# Reading the interface between a minibinder and an FMN flavoprotein

The starting design was a 78-residue, four-helix minibinder modelled against an FMN flavoprotein from Mycobacteriales. The structures and binding effects described here, however believable, were computed rather than measured.

Target sequence: MTDLKMTAAERTEFLGDNHVAIIAIERTDKPPLAVPIWYRLDEAGDIEIWTELGSLKERCIRASGRFSLAVQQETTPYRYVSVGGPASIRESATSADVLPIVRRYVSDDEMDDYLAENYTDKAVLITMRPEVWNSADYSKE

Starting binder: SEAERLVENYKKALRRRGVDLGENAELIEKFRGYAERIHGALDKSNLDDAAKYLQELVQYLSGNPDAMAALLALPHQI

The predicted pose of the binder on its target:
């Protein structure tokens, strides 16, 4: 198992592929909230997610100050990355702020309609600084 | 209400995926029930119940790839 770890460059490449992640957000004396989420890796190497002010995710992250993501490839060779760290919240995110996340999951020809239907001025951009990494790439067996 | 907004956006996400809403009325009513429970809990600042209901919703949808994909298009509202 010791030689299965990904390098930093390999983690960046894997996270840059089009995956849906599971976000894990701790709660006091309860199991973490663990649900699917859209994400991207920004230019600084931070994880960005989009939600709305008052949403469950926003309230839980605001309370805990951090989250983890897990991303896996379910076809052989199996791969996964988990990453976690402190998160900051920026309220009043613009549509330009969320577009780089949405673009990973919504096609260009649907983008204008998607944003018109789903973006509001309640948008919150949450940025997590990666501090704890775990990974495995089973092509390295 | 926020629950009604979530339901309407979910219907749009389903239509974007080619899902016929008339043929999936049970899915939509089930989704509405969860949306109402989640936002009812959020209105009372009961984050534990909101988290429980969201996780139950995800479990319910996980057996239906199109229904799950439509929820994933809405991460901004839950």
């Amino acid at each position: 198992m010791t030689d299965l770890k990904m390098t930093a460059a390999e983690r960046t490449e894997f996270l840059g592929d089009n995956h849906v992640a599971i976000i894990a957000i701790e709660r006091t004396d309860k199991p973490p909230l663990a649900v699917p989420i859209w994400y991207r890796l920004d230019e600084a190497g931070d994880i960005e997610i989009w939600t709305e002010l008052g949403s469950l995710k926003e309230r839980c992250i605001r309370a805990s100050g951090r989250f983890s993501l897990a991303v896996q490839q379910e076809t052989t060779p199996y791969r996964y990355v988990s990453v976690g760290g402190p998160a900051s919240i920026r309220e009043s995110a613009t549509s330009a702020d969320v577009l780089p996340i949405v673009r990973r999951y919504v096609s260009d020809d649907e983008m204008d309609d998607y944003l018109a239907e789903n973006y509001t001025d309640k948008a919150v951009l949450i940025t997590m600084r990666p501090e704890v990494w775990n990974s495995a790439d089973y092509s390295k067996e | 209400s926020e629950a009604e907004r979530l339901v309407e956006n979910y219907k749009k996400a389903l239509r974007r995926r080619g899902v016929d809403l008339g043929e999936n009325a049970e899915l939509i009513e089930k989704f509405r029930g969860y949306a109402e429970r989640i936002h009812g809990a959020l209105d009372k600042s009961n984050l534990d119940d909101a988290a429980k209901y969201l996780q139950e919703l995800v479990q319910y949808l996980s057996g239906n790839p199109d229904a799950m994909a439509a929820l994933l298009a809405l991460p901004h509202q839950i």

Binder helix 1 lay beside the target's charged Glu52, Glu117 and Lys122. Helices 2 and 3 gathered around target Leu56, with helix 3 also reaching target Arg27, Val35 and Pro36. Helix 4 ran past target Trp38 to the strand spanning Trp50 to Glu52, and the binder's last residue formed backbone hydrogen bonds with target Ser55, Leu56 and Lys57.

Each variant was built on and compared with the baseline, the best design up to that point. All changes were to binder residues.

## 1. A50D

Ala50, in helix 3, rested against target Leu56. With A50D in place, the binder was predicted to bind far worse. No reliable bound arrangement emerged, but pressing a carboxylate against leucine would probably cost it its water without supplying a polar partner.

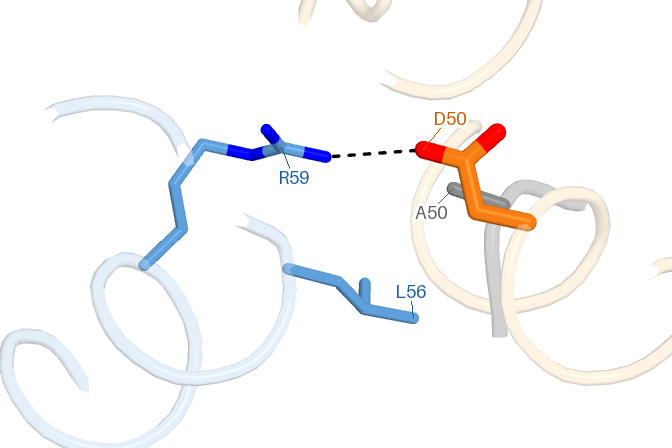
A50D is shown with the old side chain in gray, the new one in orange, and target Leu56 and Arg59 in blue. Throughout, dashed lines are the polar contacts of just the one model drawn; only those that persist from model to model count as bonds in the text.

## 2. K12T

Lys12, in helix 1, lay against target Glu117. Judged against the baseline, the K12T variant's predicted hold was about as firm. Threonine only grazed the glutamate, suggesting that the lysine contact contributed little despite the opposite charges.

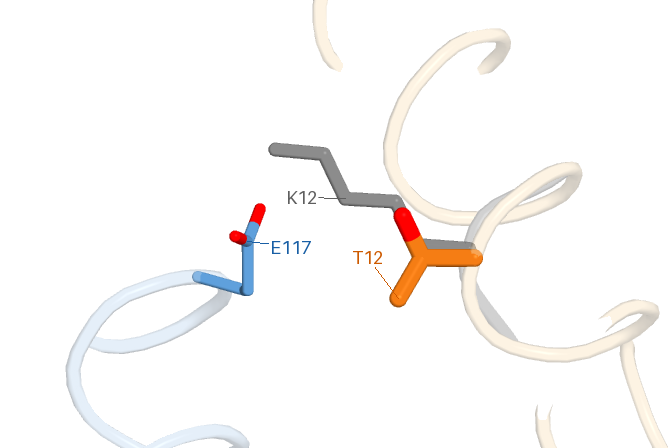
K12T is shown beside target Glu117.

## 3. L47P

Leu47, in helix 3, contacted target Leu56 and Arg59. The computed affinity of the L47P variant came out behind the baseline's. Proline only brushed target Arg27 and Leu56. Lost packing was a likely cause, perhaps compounded by proline's constrained backbone.

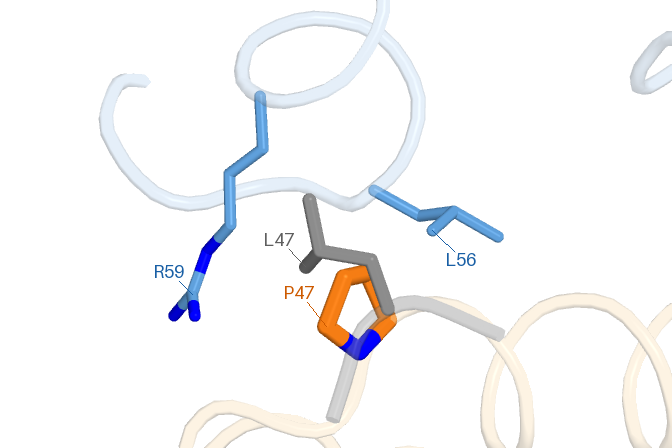
L47P is shown with target Leu56 and Arg59.

## 4. L42D and L72F

Leu42, in helix 2, touched target Leu56 and Arg59, its backbone hydrogen-bonding to the latter. Leu72, in helix 4, met target Val20 and Pro36 and bonded through its backbone to target Trp38. When it came to L42D with L72F, predicted binding got far worse.

The binder could not be placed with confidence. A charge beside target Leu56 may have been costly, as suspected for A50D, or phenylalanine may have crowded its site; the pairing left this unresolved.

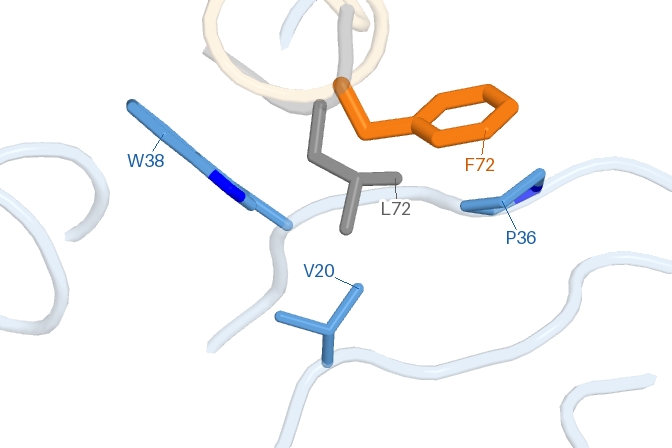
L72F is shown with target Val20, Pro36 and Trp38.

## 5. K12Y and H76L

Lys12 touched target Glu117. His76, in helix 4, nestled among target Trp50, Thr51, Glu52 and Asn118, hydrogen-bonding to all but the tryptophan. With K12Y and H76L in place, predicted binding fell.

Leu76 kept the backbone bonds to the target strand but lost target Asn118. Tyr12 spread over target Asp113, Tyr114 and Glu117, while binder Arg16 lost its contact with that tyrosine and its salt bridge to that glutamate. Losses at either site could have explained the decline.

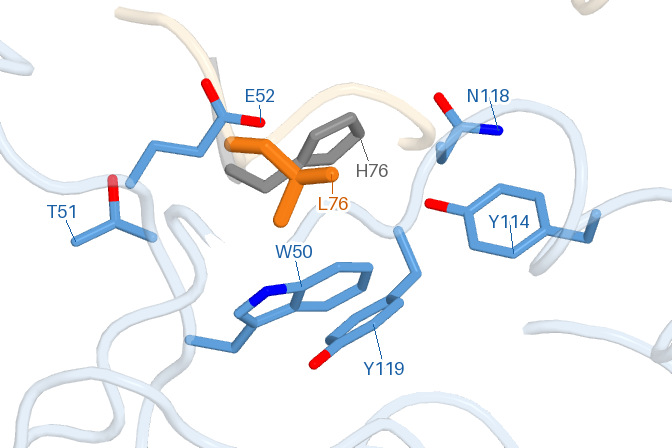
H76L is shown among target Trp50, Thr51, Glu52 and Asn118.

## 6. L54S

Leu54, in helix 3, sat against target Val35 and Leu56. The predicted effect of L54S on binding was roughly neutral. Serine scarcely reached target Leu56, so the original hydrophobic packing appeared dispensable.

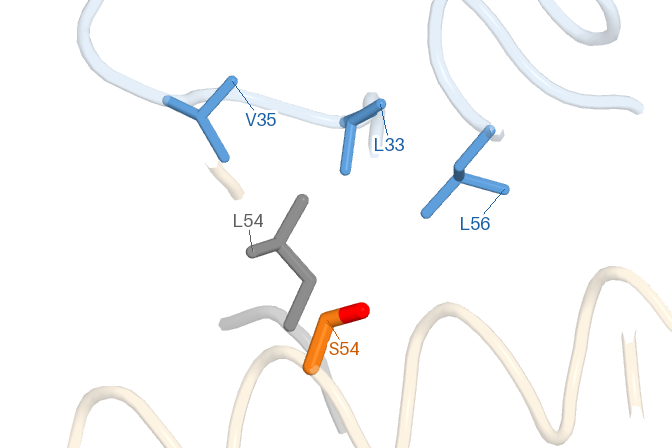
L54S is shown with target Leu33, Val35 and Leu56.

## 7. P75Q

Pro75, in helix 4, leaned on target Trp38, and its backbone hydrogen-bonded to target Lys57. With P75Q, the binder was expected to bind far better, and this variant replaced the starting design as the baseline.

Glutamine kept those contacts and added a hydrogen bond to the backbone of target Trp50. That bond may have helped, as may restoring the backbone NH that proline lacks, which generally steadies a helix.

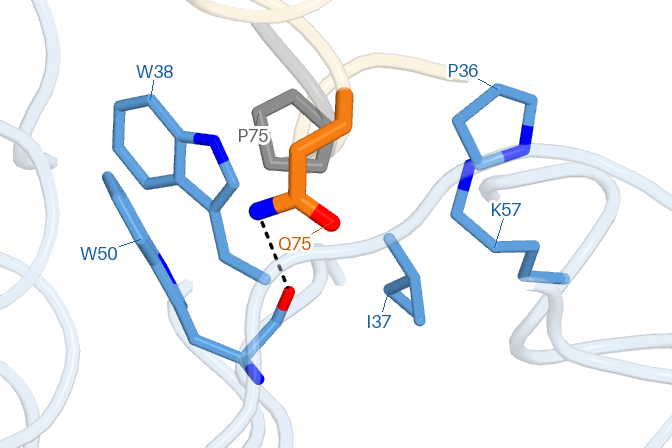
P75Q is shown with target Pro36, Ile37, Trp38, Trp50 and Lys57.

## 8. E2D and L74V

Glu2, in helix 1, formed a salt bridge with target Lys122 but sat near the like charge of target Glu52. Leu74, in helix 4, skimmed target Asn118. Judged against the baseline, the modelled hold with E2D and L74V was firmer, and both changes were carried forward.

Asp2 kept the bridge without the close approach to target Glu52, while Val74 remained peripheral. Binder Asn9 gained a bond to the backbone of target Glu117, and binder Leu54 and Gln55 met target Leu56 and Leu33, respectively, although binder Gln75 left target Trp38. Reduced repulsion was a plausible explanation, but neither change was tested alone.

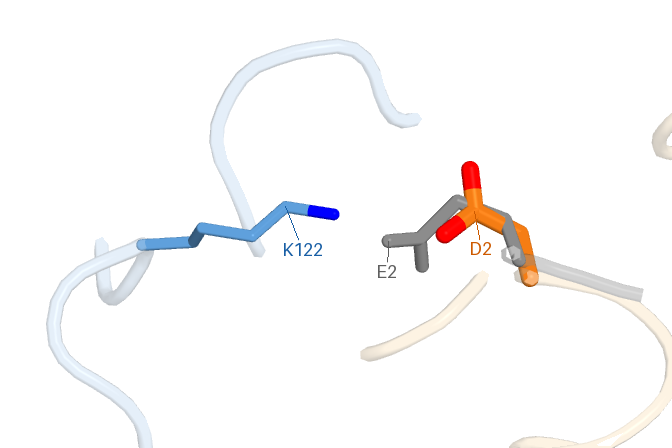
E2D is shown beside target Lys122.

## 9. V58L and L71Y

Val58, in helix 3, touched target Pro36; Leu71, in helix 4, had no lasting target contact. With V58L and L71Y, computed affinity came out ahead, and the pair joined the baseline.

Leu58 settled on target Val35, while Tyr71 still lacked a consistent partner. Contacts faded between binder Leu54 and target Leu56, binder Gln55 and target Leu33, and binder Leu72 and target Ile37. Leucine may have fitted the nonpolar strand better, but the contacts did not clearly explain the gain or assign it to either change.

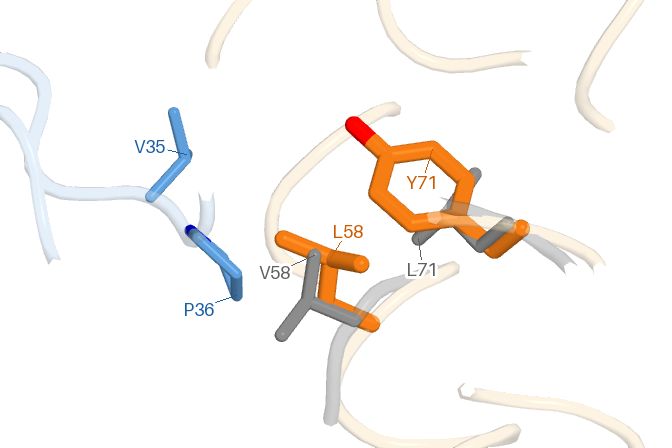
V58L and L71Y are shown with target Val35 and Pro36.

## 10. L47A and H76E

Leu47 lay on target Leu56 and Arg59, while His76 linked the target strand with target Asn118. When it came to L47A with H76E, predicted binding got worse.

Ala47 hardly reached target Arg27 and Leu56. Glu76 kept the backbone bonds to the strand, but lost target Asn118 and brought negative charge close to target Glu52. Lost contacts and repulsion could each have contributed, consistent with variants 3 and 5.

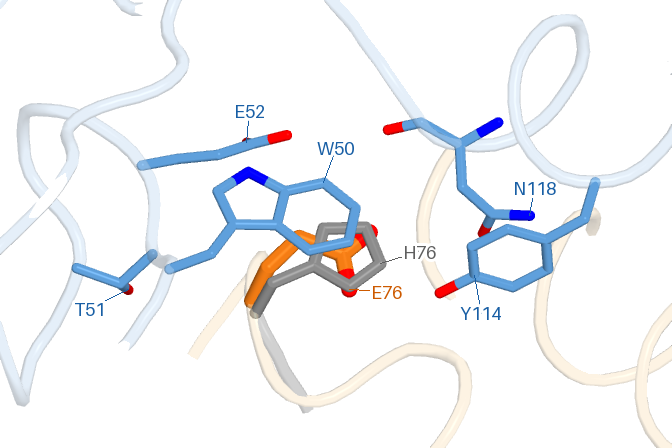
H76E is shown among target Trp50, Thr51, Glu52 and Asn118.

## 11. K12R and L54V

Lys12 met target Glu117, and Leu54 met target Val35. With K12R and L54V in place, predicted binding stayed about level. Arg12 preserved its contact, Val54 only skimmed target Val35 and Leu56, and binder Leu58 picked up target Pro36. Both changed positions again seemed tolerant.

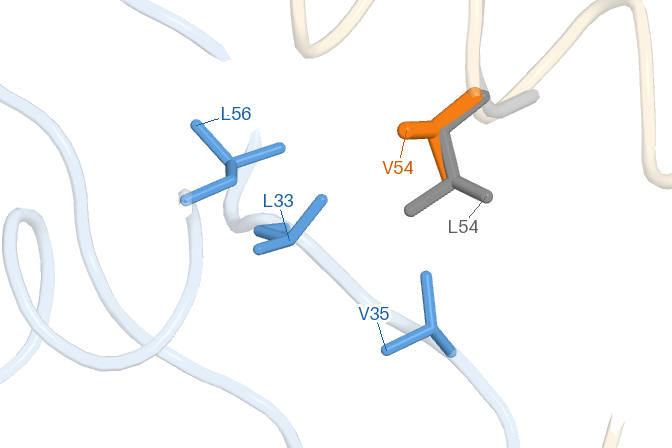
L54V is shown with target Leu33, Val35 and Leu56.

## 12. L47M and A51I

Leu47 contacted target Leu56 and Arg59, while Ala51, a turn further along, lightly brushed target Arg27, Leu33 and Leu56. The computed effect of L47M with A51I was about neutral.

Methionine kept leucine's partners, and isoleucine pressed against those alanine had brushed. Target Leu56 gained contact with binder Ile78 but lost binder Ala50, so packing may have been redistributed more than improved.

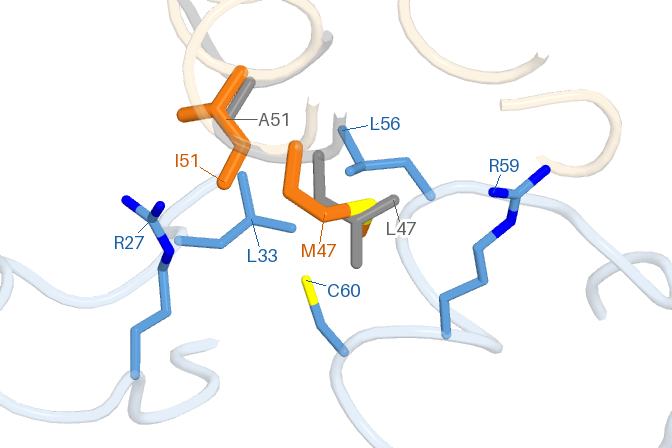
L47M and A51I are shown with target Arg27, Leu33, Leu56 and Arg59.

## 13. L54F and I78L

Leu54 touched target Val35, and the terminal Ile78 bonded backbone to backbone with target Leu56 and Lys57. With L54F and I78L, the binder was predicted to bind about the same.

Both replacements preserved those interactions. Binder Leu58 and Tyr71 also reached target Pro36, the tyrosine hydrogen-bonding to its backbone, yet these additions apparently brought no net benefit.

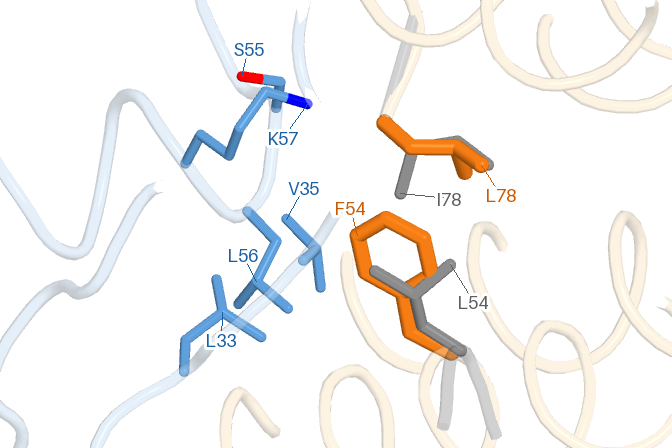
I78L and L54F are shown with target Val35, Leu56 and Lys57.

## 14. K12R and A73R

Lys12 lay against target Glu117. Ala73, in helix 4, touched target Trp38 and bonded through its backbone to target Tyr114. Judged against the baseline, the predicted hold with K12R and A73R was essentially neither firmer nor looser.

The arginines kept those contacts, and Arg73 added packing against target Tyr114 and a salt bridge to target Glu110. Binder Gln77 reached target Glu52, but binder Arg16 and Leu72 lost packing against target Tyr114 and Trp38, respectively. Gains and losses may have cancelled.

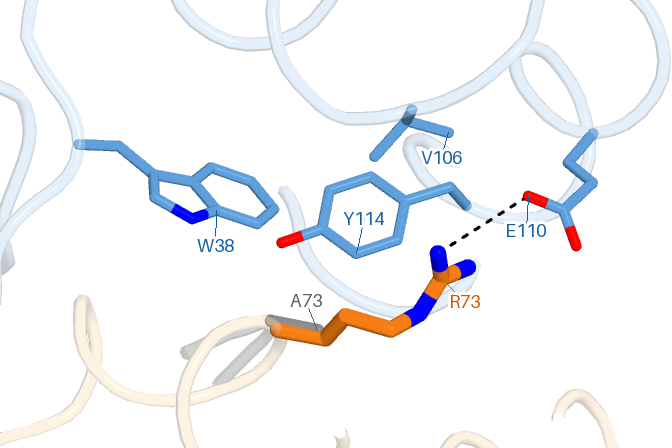
A73R is shown with target Trp38, Val106, Glu110 and Tyr114.

## 15. R5Y and L54M

Arg5, in helix 1, formed a salt bridge with target Glu52 while near the positive target Lys122; Leu54 touched target Val35. With R5Y and L54M, modelled affinity came out behind the baseline's.

Tyr5 made no sustained target contact, and Met54 shifted to target Leu56. Helix 4 packing rearranged, and binder Ile78 lost its backbone bond to target Lys57. Given position 54's earlier tolerance, the missing salt bridge was the likelier cause, though it was not isolated.

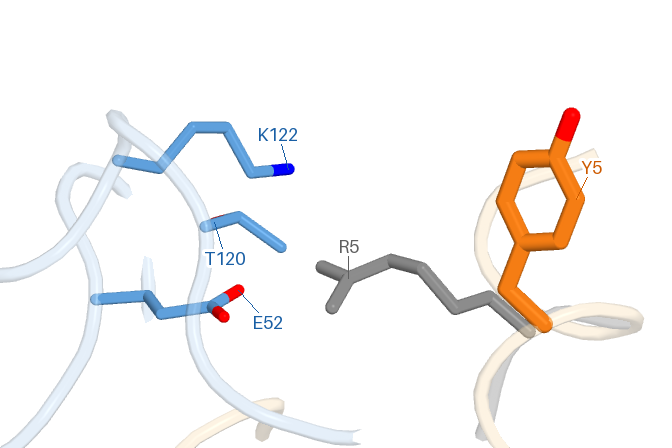
R5Y is shown with target Glu52, Thr120 and Lys122.

## 16. L42F and I78R

Leu42 engaged target Leu56 and Arg59, while Ile78 paired with the backbone of target Leu56 and Lys57. For L42F with I78R, predicted binding got far worse.

Phe42 retained only target Leu56, and Arg78 had only a bond from its backbone to target Lys57. Binder Arg5 lost its salt bridge, among other shifts, although binder Lys12 gained one with target Glu117. A bulky ring, or positive charge beside target Lys57, may have unseated the binder.

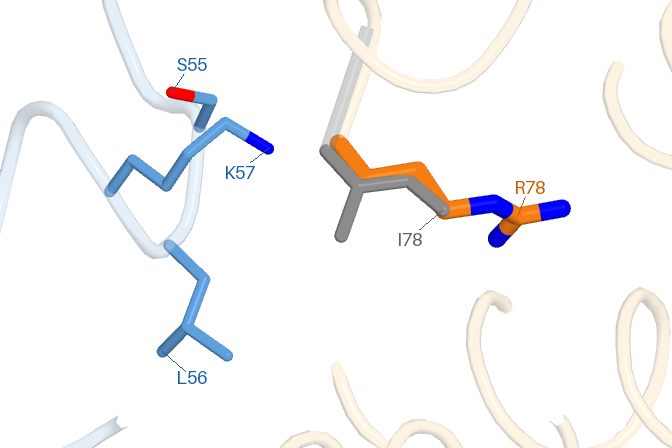
I78R is shown with target Ser55, Leu56 and Lys57.

## 17. Q77E

Gln77, in helix 4, made only glancing contact with target Glu52, Ser55 and Asn118. With Q77E in place, predicted binding stayed roughly level. Glutamate remained just as peripheral, probably leaving its charge in water.

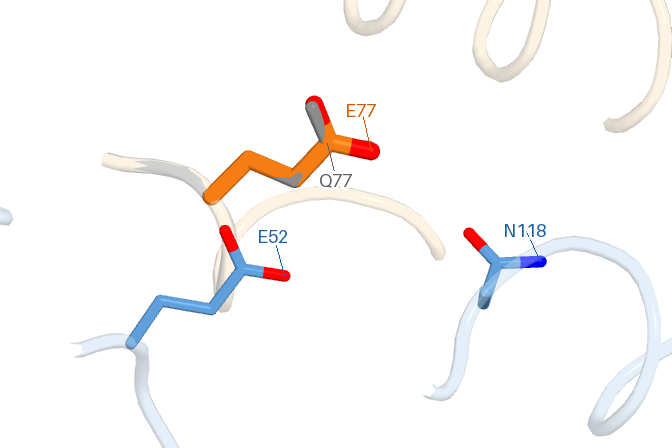
Q77E is shown with target Glu52 and Asn118.

## What this target wants from a binder

Variant 9 was the overall best, carrying E2D, V58L, L71Y, L74V and P75Q, and was predicted to bind far better than the start.

Final binder: SDAERLVENYKKALRRRGVDLGENAELIEKFRGYAERIHGALDKSNLDDAAKYLQELLQYLSGNPDAMAAYLAVQHQI

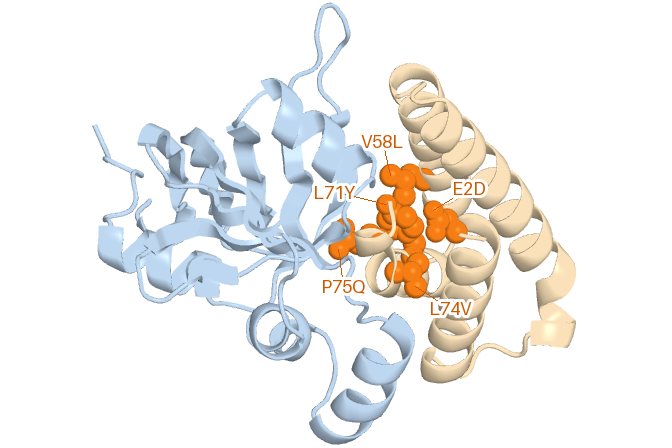
The final complex is shown with the target in pale blue, the binder in pale orange, and side chains differing from the start as orange spheres.

Around target Leu56 and Arg59, the predictions favored nonpolar binder residues: leucine at 42, leucine or methionine at 47, and alanine at 50. Along the target's Val35 to Trp38 stretch, the best design used leucines at 58 and 72, though neither position was tested alone. Glutamine over proline at binder position 75 was the clearest single gain; in the final, confidently modelled interface it touched target Ile37 and bonded to target Lys57 rather than Trp50.

Near target Glu52, Asn118 and Lys122, the predictions favored a hydrogen-bonding histidine at binder position 76, a positive arginine at 5 and a short acidic aspartate at 2. Isoleucine or leucine at 78 preserved the terminal backbone pairing. These preferences all rested on paired changes. Binder positions 12, 54 and 77 tolerated substitution, and larger side chains at 51 and 73 brought no evident advantage.

The predictions argued against aspartate at 50 and proline at 47 or 75 and, less directly, against charge or aromatic bulk at 42, a shortened side chain at 47, an acid at 76 and arginine at 78.